# Changing a minibinder against a MOSC domain protein

A lone tyrosine stands among the mostly polar and charged residues of this site on the target, a MOSC domain-containing protein from Piscirickettsiaceae. The binder is a helical miniprotein of 91 residues.

Target sequence: MAKLMGIATHTQAKGEITTHDHIEVSTEHGLNNDYQGSRNKQTQVTLLSLKSWQQACAECGAELDWTERRANLLVDDFEFNPSMIGEQIQVGDVLLQISCETDPCSLMDKLHSGLKHALTPNWRGGARCKVLRGGTIKHGDKISHLKRF

Starting binder: QTFDDIVNSDEFFEKYAELMKKLGVPGITVEMVKHMSPNRMGRMLLEAVRRYKAAGKVEVSKADLESVYEADDDTMQEAVFRLIQLVMKQV

Predicted complex (target, then binder):
Amino acid sequence: MAKLMGIATHTQAKGEITTHDHIEVSTEHGLNNDYQGSRNKQTQVTLLSLKSWQQACAECGAELDWTERRANLLVDDFEFNPSMIGEQIQVGDVLLQISCETDPCSLMDKLHSGLKHALTPNWRGGARCKVLRGGTIKHGDKISHLKRF
Amino acid sequence: QTFDDIVNSDEFFEKYAELMKKLGVPGITVEMVKHMSPNRMGRMLLEAVRRYKAAGKVEVSKADLESVYEADDDTMQEAVFRLIQLVMKQV
């Protein structure tokens, strides 16, 4: 059963990551006070699969906390792929729409050699979403994938 | 009109697609651009601009190219916008 296992934001470009037990999410700004979500209206919230992160780290020998990916939401028991573009993810009462992958950048290799390459296949780097309906989310909230026909 | 408003506008996505066509990368639609991550937009633009620079068709500084190469999710939209502005005048 897919669940929300982590919530993270930063308030300025390249700023330190703050984790939360719960947070407000809005259609205008994404996660409350999140730097990236307030500036990119097409991709407001980033999701990371715990399994994908762990697989990538294992492949390159990294021992890094998931917050080093700088994603917003950590999801357990769920993985992303390109067929999900345009499909919706519900997190508690919040509704998200997948826009594209969060493809890894050169920062990942600065954290650990080979990490960018290990995050590249199978959308392991995560997914970017637009917020369709806001609300409050919290650790342990159920995650539902609303597939399209 | 704020910077964030500009880089989230259809006009911005149209300019990106138009520039890519002028740089020899046809077939990119506005709808496709709307679904690109900032990082993908930056990498595709950087590759096309590097080719045109090597061919002597555009002039951009090493620093301008590095600003896109070094950008992350927090800074890529601005880096892409600045590089578009520099190159669009020349093609």

Every structure and binding verdict here comes from computation, with no experiment behind it. Each trial alters the parent sequence, meaning the best binder so far, and is compared with it.

## Asp4 to Glu, Arg40 to Pro, Asp74 to Lys

Binder Asp4 pairs with target Arg39, and binder Arg40 grazes target Asp103. Binder Asp74, in a loop, nestles against target Ala13 and Tyr35, hydrogen-bonds to His10 and the Lys14 backbone, and forms a salt bridge with Arg70. What follows from changing Asp4 to Glu, Arg40 to Pro and Asp74 to Lys?

The variant ranks far lower, and no reliable pose emerges. Lysine is probably repelled by target Arg70, though proline may also disturb helix 4.

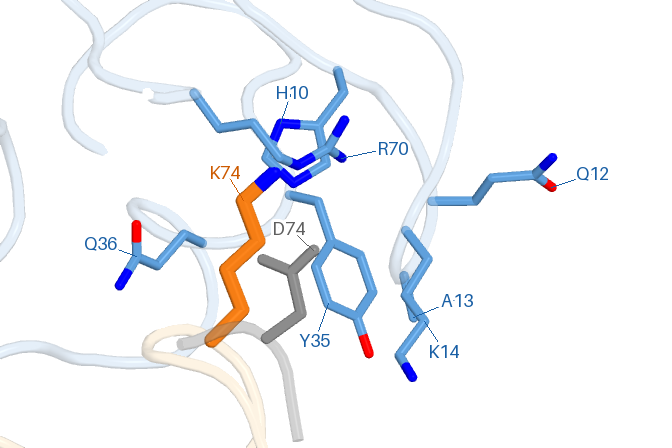
Asp74 to Lys, laid onto the parent's pose, with the old side chain gray, the new one orange, and target residues including His10, Tyr35 and Arg70 blue. Dashes in these pictures mark polar contacts in a single prediction; the discussion ignores those that don't recur across predictions.

## Ser37 to Asn, Pro38 to Gly, Asp73 to Ser

Binder Ser37 hydrogen-bonds to target Asp103, while target Arg128 rests against binder Pro38 and pairs with binder Asp73. How does the design fare on changing Ser37 to Asn, Pro38 to Gly and Asp73 to Ser?

Predicted binding is greatly reduced, and the binder's placement is uncertain. Target Arg128 plausibly loses both a packing surface and a countercharge.

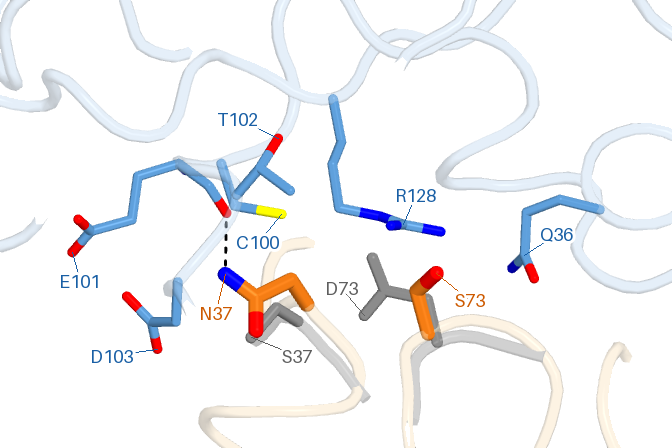
Ser37 to Asn and Asp73 to Ser, with target Gln36, Asp103 and Arg128.

## Lys34 to Arg, Asp73 to Lys

What if Lys34, which only brushes target Gln42, changes to Arg, and Asp73, the partner of target Arg128, changes to Lys?

This is a far poorer predicted binder, with no dependable pose. The first change is conservative, so suspicion falls on the charge reversal beside target Arg128.

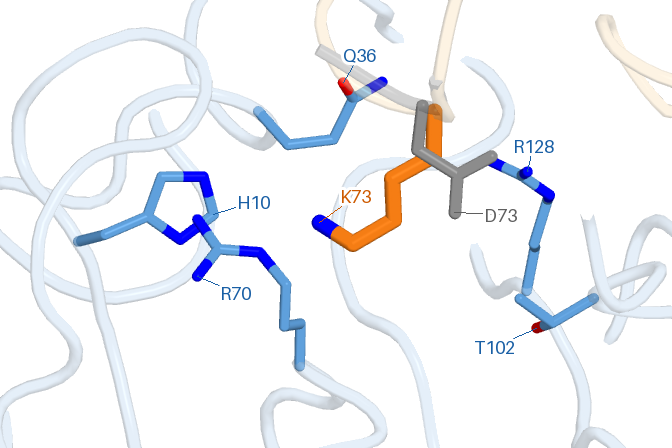
Asp73 to Lys, with target Gln36, Arg70 and Arg128.

## Asp74 to Met, Thr75 to Gln

Binder Asp74 occupies the pocket formed by target His10, Tyr35 and Arg70, while binder Thr75 hardly reaches target Lys14. What comes of changing Asp74 to Met and Thr75 to Gln?

The design comes out far behind in the prediction and cannot be placed with confidence. Methionine lacks the carboxylate's charge and strong hydrogen bonding, which likely leaves this polar pocket unsatisfied.

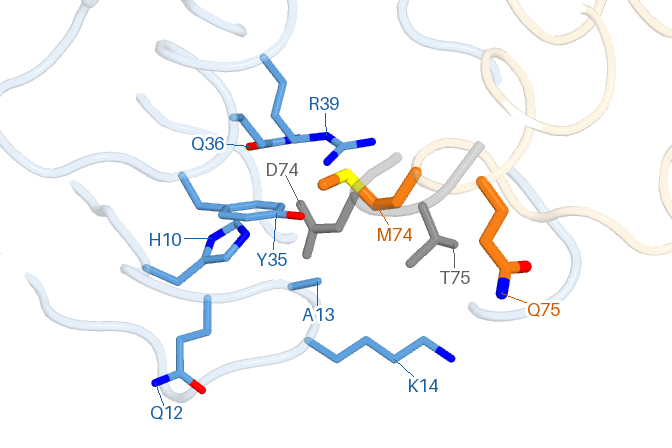
Asp74 to Met and Thr75 to Gln, with target His10, Lys14 and Tyr35.

## Lys34 to Leu, Met76 to Arg

Binder Lys34, on helix 3, skims target Gln42, and binder Met76 has no lasting target contact. What happens on changing Lys34 to Leu and Met76 to Arg?

Predicted binding is improved, and both changes enter the parent sequence. Leu34 lies against target Gln42, while Arg76 finds no steady partner. Binder Phe3 and Val7 now meet target Arg39, and binder His35 meets target Ile85. The binder gives up Asp4's packing against target Arg39, Asn39's bond to the target Pro104 backbone, and Glu70's salt bridge to target Lys110. Leucine may seat helix 3 more snugly, but its effect cannot be separated from the arginine's.

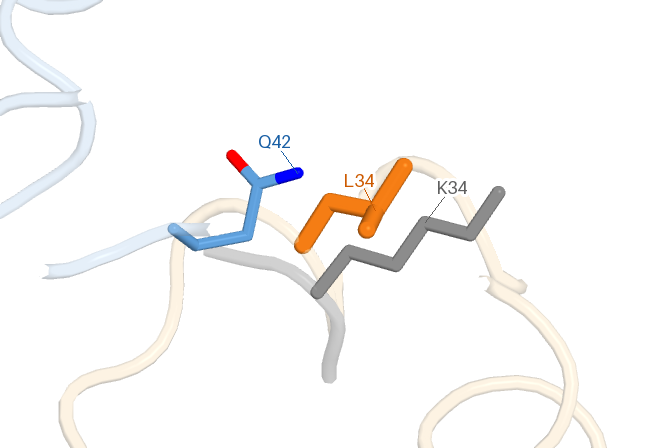
Lys34 to Leu, with target Gln42.

## Phe3 to Leu, His35 to Ile

Binder Phe3 leans on target Arg39. Binder His35 touches target Ile85 and hydrogen-bonds to the Ser99 backbone. What is the effect of changing Phe3 to Leu and His35 to Ile?

Predicted affinity is much lower. Leu3 has no stable contact, and Ile35 keeps target Ile85 but loses the hydrogen bond. Binder Val7 and Leu34 lose their packing, although the Met36 backbone gains a bond to target Gln42. Hydrophobic contact alone may be insufficient at position 35, or the missing phenyl ring may matter.

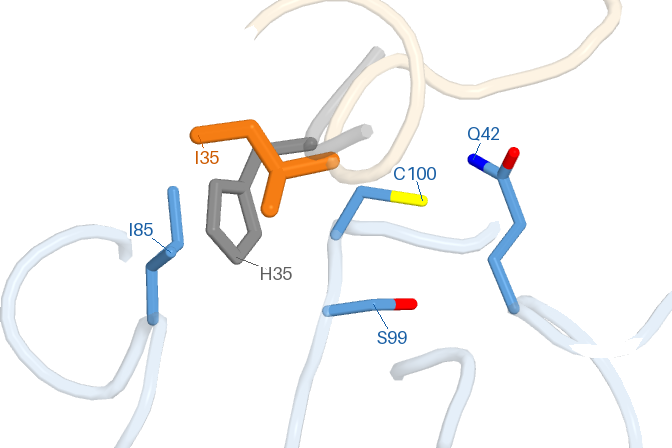
His35 to Ile, with target Gln42, Ile85 and Ser99.

## Val7 to Ser, Asn39 to Val

Binder Val7 contacts target Arg39, and binder Asn39 sits against target Asp103, hydrogen-bonding to its side chain and backbone. Where does changing Val7 to Ser and Asn39 to Val leave the design?

Predicted binding is essentially unchanged, so the parent sequence stays. Both new residues touch the same partners, though valine cannot make the hydrogen bonds. Those bonds may add little, perhaps because they merely replace bonds to water.

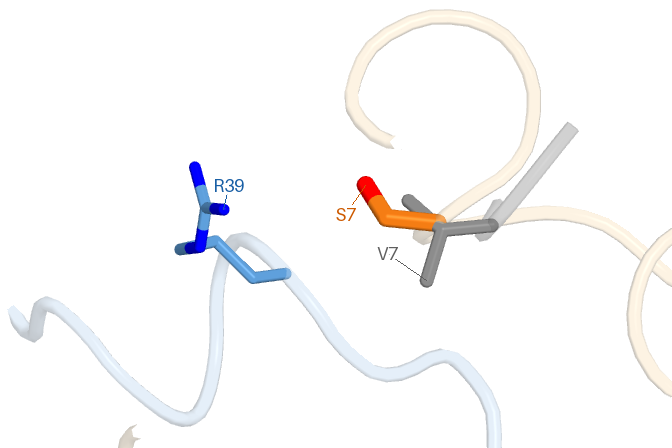
Val7 to Ser, with target Arg39.

## Leu34 to His, Asp74 to Thr

Binder Leu34 rests on target Gln42, and binder Asp74 now includes a hydrogen bond to target Gln36 among its pocket contacts. What results from changing Leu34 to His and Asp74 to Thr?

The variant ranks far lower, without a trustworthy pose. Threonine can hydrogen-bond but is neutral, so it probably cannot replace the acid facing target Arg70. Losing leucine may add to the cost.

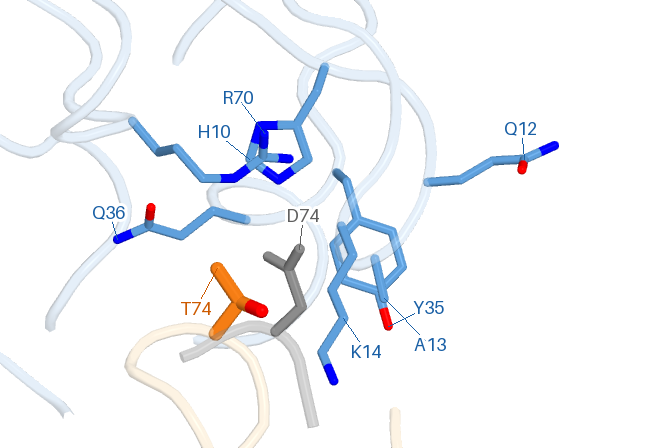
Asp74 to Thr, with target His10, Gln36 and Arg70.

## Phe3 to Ser, Asn8 to Phe, Asp74 to Phe

Binder Phe3 contacts target Arg39, binder Asn8 lightly brushes target Ser38 through Lys41, and binder Asp74 fills its pocket. How does the prediction respond to changing Phe3 to Ser, Asn8 to Phe and Asp74 to Phe?

The design comes out far behind, and its pose shifts. Ser3 disengages, while Phe8 lies against target Asn40 and makes backbone bonds with target Arg39 and Lys41. Phe74 settles against target Lys14 and Leu107. Its ring seems too bulky and nonpolar for the pocket, and the new contacts apparently do not compensate.

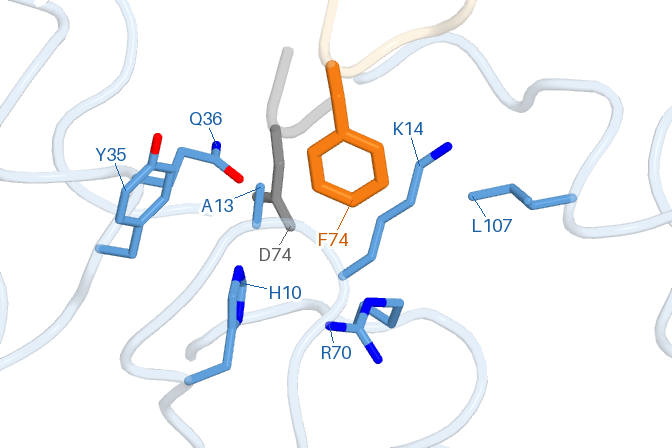
Asp74 to Phe, with target Lys14, Arg70 and Leu107.

## Asp72 to Tyr, Glu78 to Ser

Binder Asp72 and Glu78 form salt bridges with target Lys14 and Arg39, respectively. What does changing Asp72 to Tyr and Glu78 to Ser do?

Predicted binding is sharply reduced, and no convincing complex forms. Removing two acids likely weakens the match to this positively charged surface.

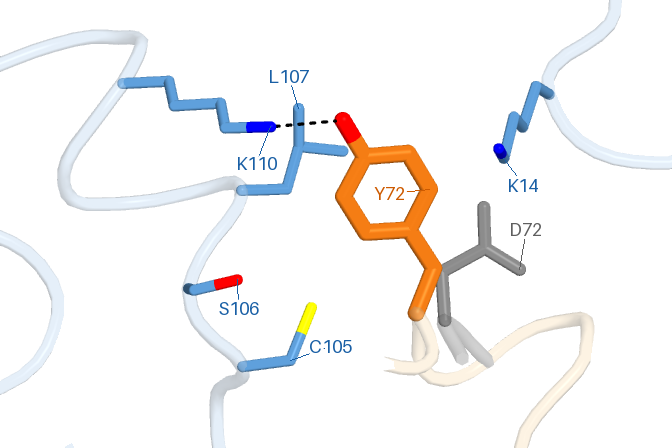
Asp72 to Tyr, with target Lys14, Leu107 and Lys110.

## Asp4 to Leu, Asp74 to Asn

Binder Asp4 pairs with target Arg39, and binder Asp74 with target Arg70 in the pocket. What if Asp4 changes to Leu and Asp74 to Asn?

The result is a much poorer predicted binder with a shifted pose. Leu4 lies against target Arg39. Asn74 still touches target Tyr35 and gains a backbone bond to target Arg39, but the pocket's hydrogen bonds and salt bridge disappear. Asparagine nearly matches aspartate in shape, which suggests that charge matters, although this trial removes two charges.

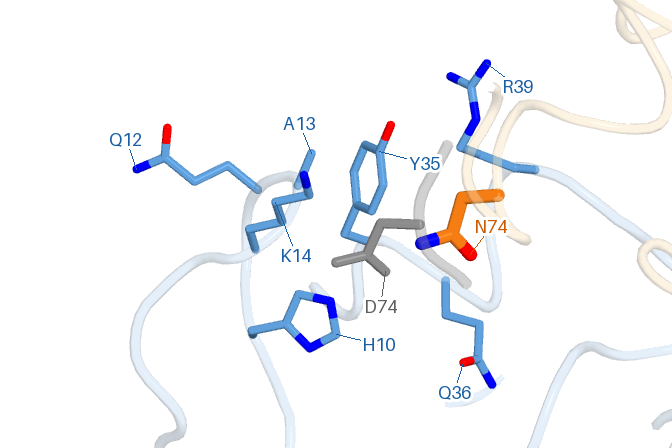
Asp74 to Asn, with target His10, Tyr35 and Arg39.

## Glu47 to Arg, Gln77 to Tyr, Glu78 to Asp

Binder Glu47 has no regular target partner. On helix 6, Gln77 touches and hydrogen-bonds to target Asn40, and binder Glu78 pairs with target Arg39. What follows from changing Glu47 to Arg, Gln77 to Tyr and Glu78 to Asp?

The variant ranks higher and becomes the parent sequence, carrying all three changes. Tyr77 rests against target Asn40 without the hydrogen bond, Asp78 keeps the salt bridge, and Arg47 makes no steady contact. Binder Phe3 and Val7 lose their packing against target Arg39. A broad ring beside a shorter acid may fit better, but no single change can be credited.

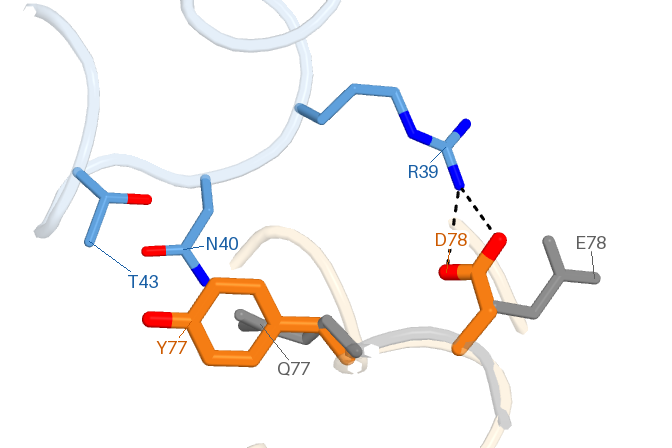
Gln77 to Tyr and Glu78 to Asp, with target Arg39, Asn40 and Thr43.

## Val7 to Leu, His35 to Tyr, Arg43 to Pro

Binder Val7 now only grazes target Arg39 and Asn40. Binder His35 engages target Ile85 and Ser99, and binder Arg43 pairs with target Asp103. How does the design fare on changing Val7 to Leu, His35 to Tyr and Arg43 to Pro?

Predicted affinity is far lower. Leu7 stays marginal, Tyr35 touches target Ser99 without the hydrogen bond, and Pro43 loses the salt bridge. Both lost polar contacts may count, and proline probably strains helix 4.

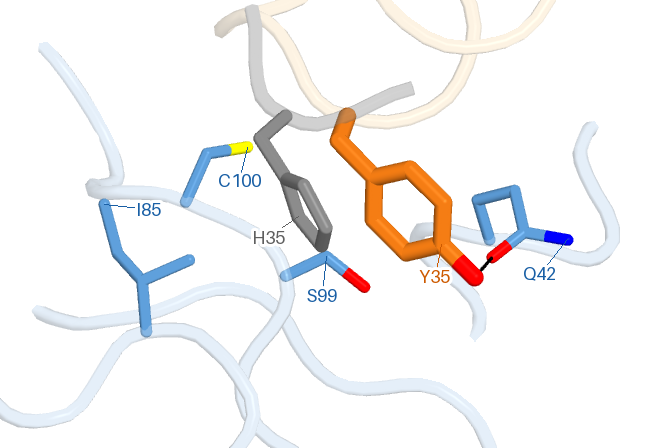
His35 to Tyr, with target Ile85 and Ser99.

## Tyr77 to Ala, Asp78 to Glu

What happens if Tyr77, lying against target Asn40, changes to Ala, while Asp78, paired with target Arg39, changes to Glu?

Predicted binding is greatly reduced. Ala77 scarcely reaches the target, while Glu78 keeps its salt bridge. Binder Asp72 loses its bridge to target Lys14, and binder Asp10 gains one to target Lys41. Since earlier parents carry Glu78, the missing ring is the likelier cause.

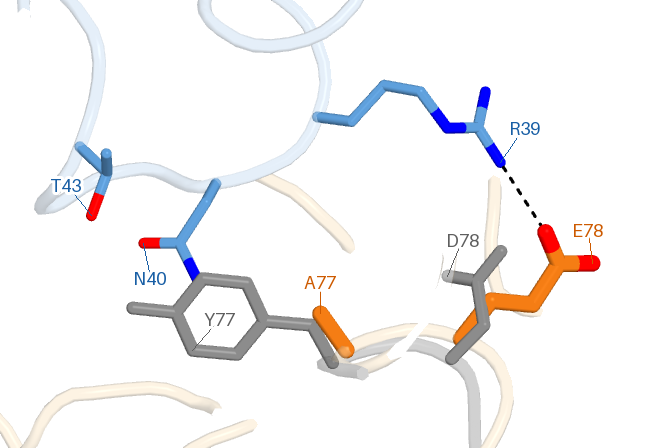
Tyr77 to Ala and Asp78 to Glu, with target Arg39 and Asn40.

## Leu34 to Phe, Asn39 to Tyr, Asp74 to Ser

Binder Leu34, Asn39 and Asp74 meet target Gln42, Asp103 and the Arg70 pocket, respectively. What comes of changing Leu34 to Phe, Asn39 to Tyr and Asp74 to Ser?

The design ranks far lower. Both rings touch their predecessors' partners, but Ser74 holds no lasting contact, and binder Arg43 loses its bridge to target Asp103. A small, neutral serine probably leaves the pocket unfilled.

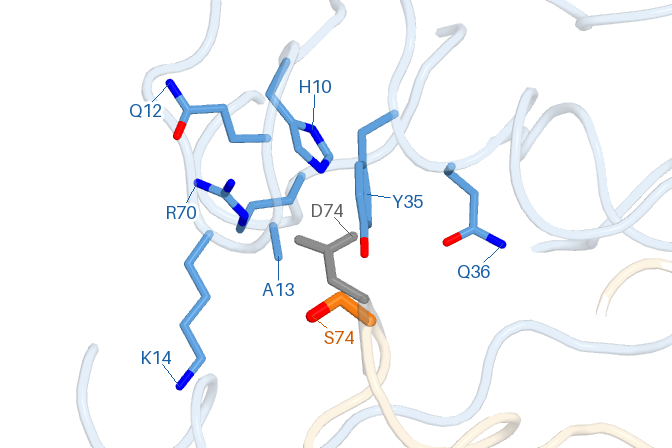
Asp74 to Ser, with target His10, Tyr35 and Arg70.

## Asp73 to His, Arg76 to Tyr

Binder Asp73 pairs with target Arg128 and bonds through its backbone to target Gln36, while binder Arg76 skims target Cys105. What is the effect of changing Asp73 to His and Arg76 to Tyr?

The variant comes out far behind in the prediction. His73 keeps the backbone bond and touches target Gln36, but offers target Arg128 only a hydrogen bond. Tyr76 stays peripheral, and binder Asn39 and Arg43 lose their bonds to target Asp103. As with serine and lysine at position 73, the missing negative charge is a likely cause.

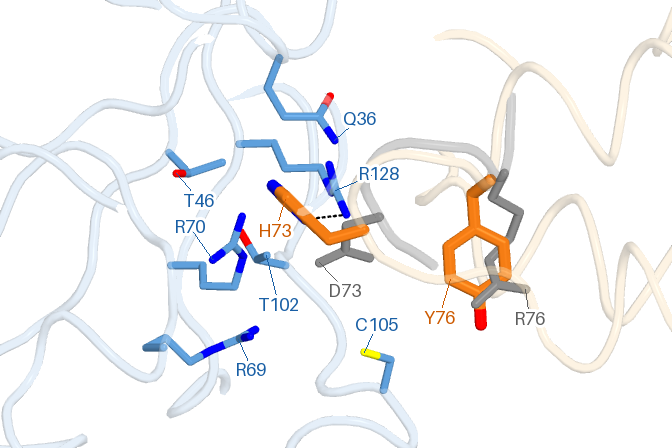
Asp73 to His and Arg76 to Tyr, with target Gln36, Cys105 and Arg128.

## Phe13 to Asp, Tyr77 to Phe, Asp78 to Thr

Binder Phe13 and Tyr77 lean on target Gln42 and Asn40, respectively, and binder Asp78 pairs with target Arg39. Where does changing Phe13 to Asp, Tyr77 to Phe and Asp78 to Thr leave the design?

It is a far poorer predicted binder. Asp13 loses contact, Phe77 still meets target Asn40, and Thr78 trades the salt bridge for a hydrogen bond. Binder Asp74 also loses its bond to target Gln36. The lost packing and charge may matter more than tyrosine's hydroxyl.

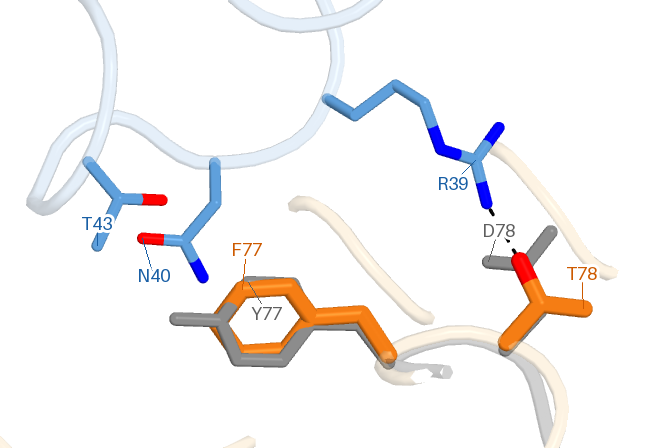
Tyr77 to Phe and Asp78 to Thr, with target Arg39 and Asn40.

## The resulting design

The overall best combines Lys34 to Leu, Glu47 to Arg, Met76 to Arg, Gln77 to Tyr and Glu78 to Asp. It ranks far higher than the start, and its interface is predicted with confidence.

Final binder: QTFDDIVNSDEFFEKYAELMKKLGVPGITVEMVLHMSPNRMGRMLLRAVRRYKAAGKVEVSKADLESVYEADDDTRYDAVFRLIQLVMKQV

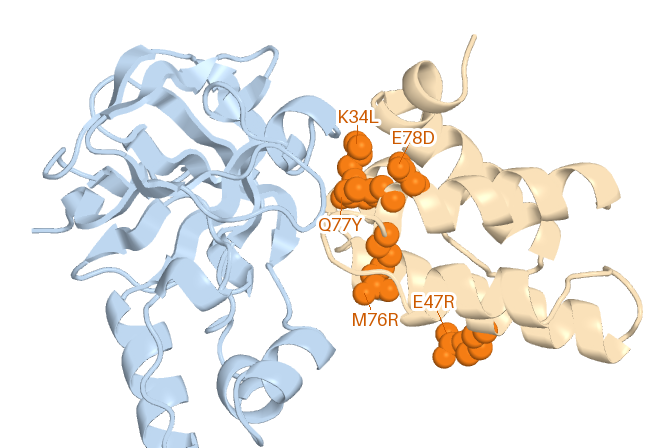
The whole final complex, with the target pale blue, the binder pale orange and side chains that differ from the start as orange spheres.

## What does this target want from a binder?

The predictions chiefly favor an acidic stretch facing the target's basic residues. Binder Asp74 fits the pocket of target His10, Tyr35 and Arg70, and binder Asp73 pairs with target Arg128. Every variant replacing either ranks far lower, though always with other changes present. Binder Asp72 and Asp78 extend the charge match to target Lys14 and Arg39.

Around these acids, the favored binder sets an aromatic ring at position 77 against target Asn40, and its nonpolar Leu34 and Phe13 against target Gln42. Its His35 combines packing against target Ile85 with a bond to the target Ser99 backbone, while its Ser37 and Arg43 hold target Asp103. Binder positions 7 and 39 appear more tolerant, and direct contacts do not explain any benefit from its Arg47 or Arg76.

The predictions argue against neutralizing or reversing the interface acids, shrinking position 77 to alanine, giving up histidine's hydrogen bond at position 35, and adding proline within helix 4.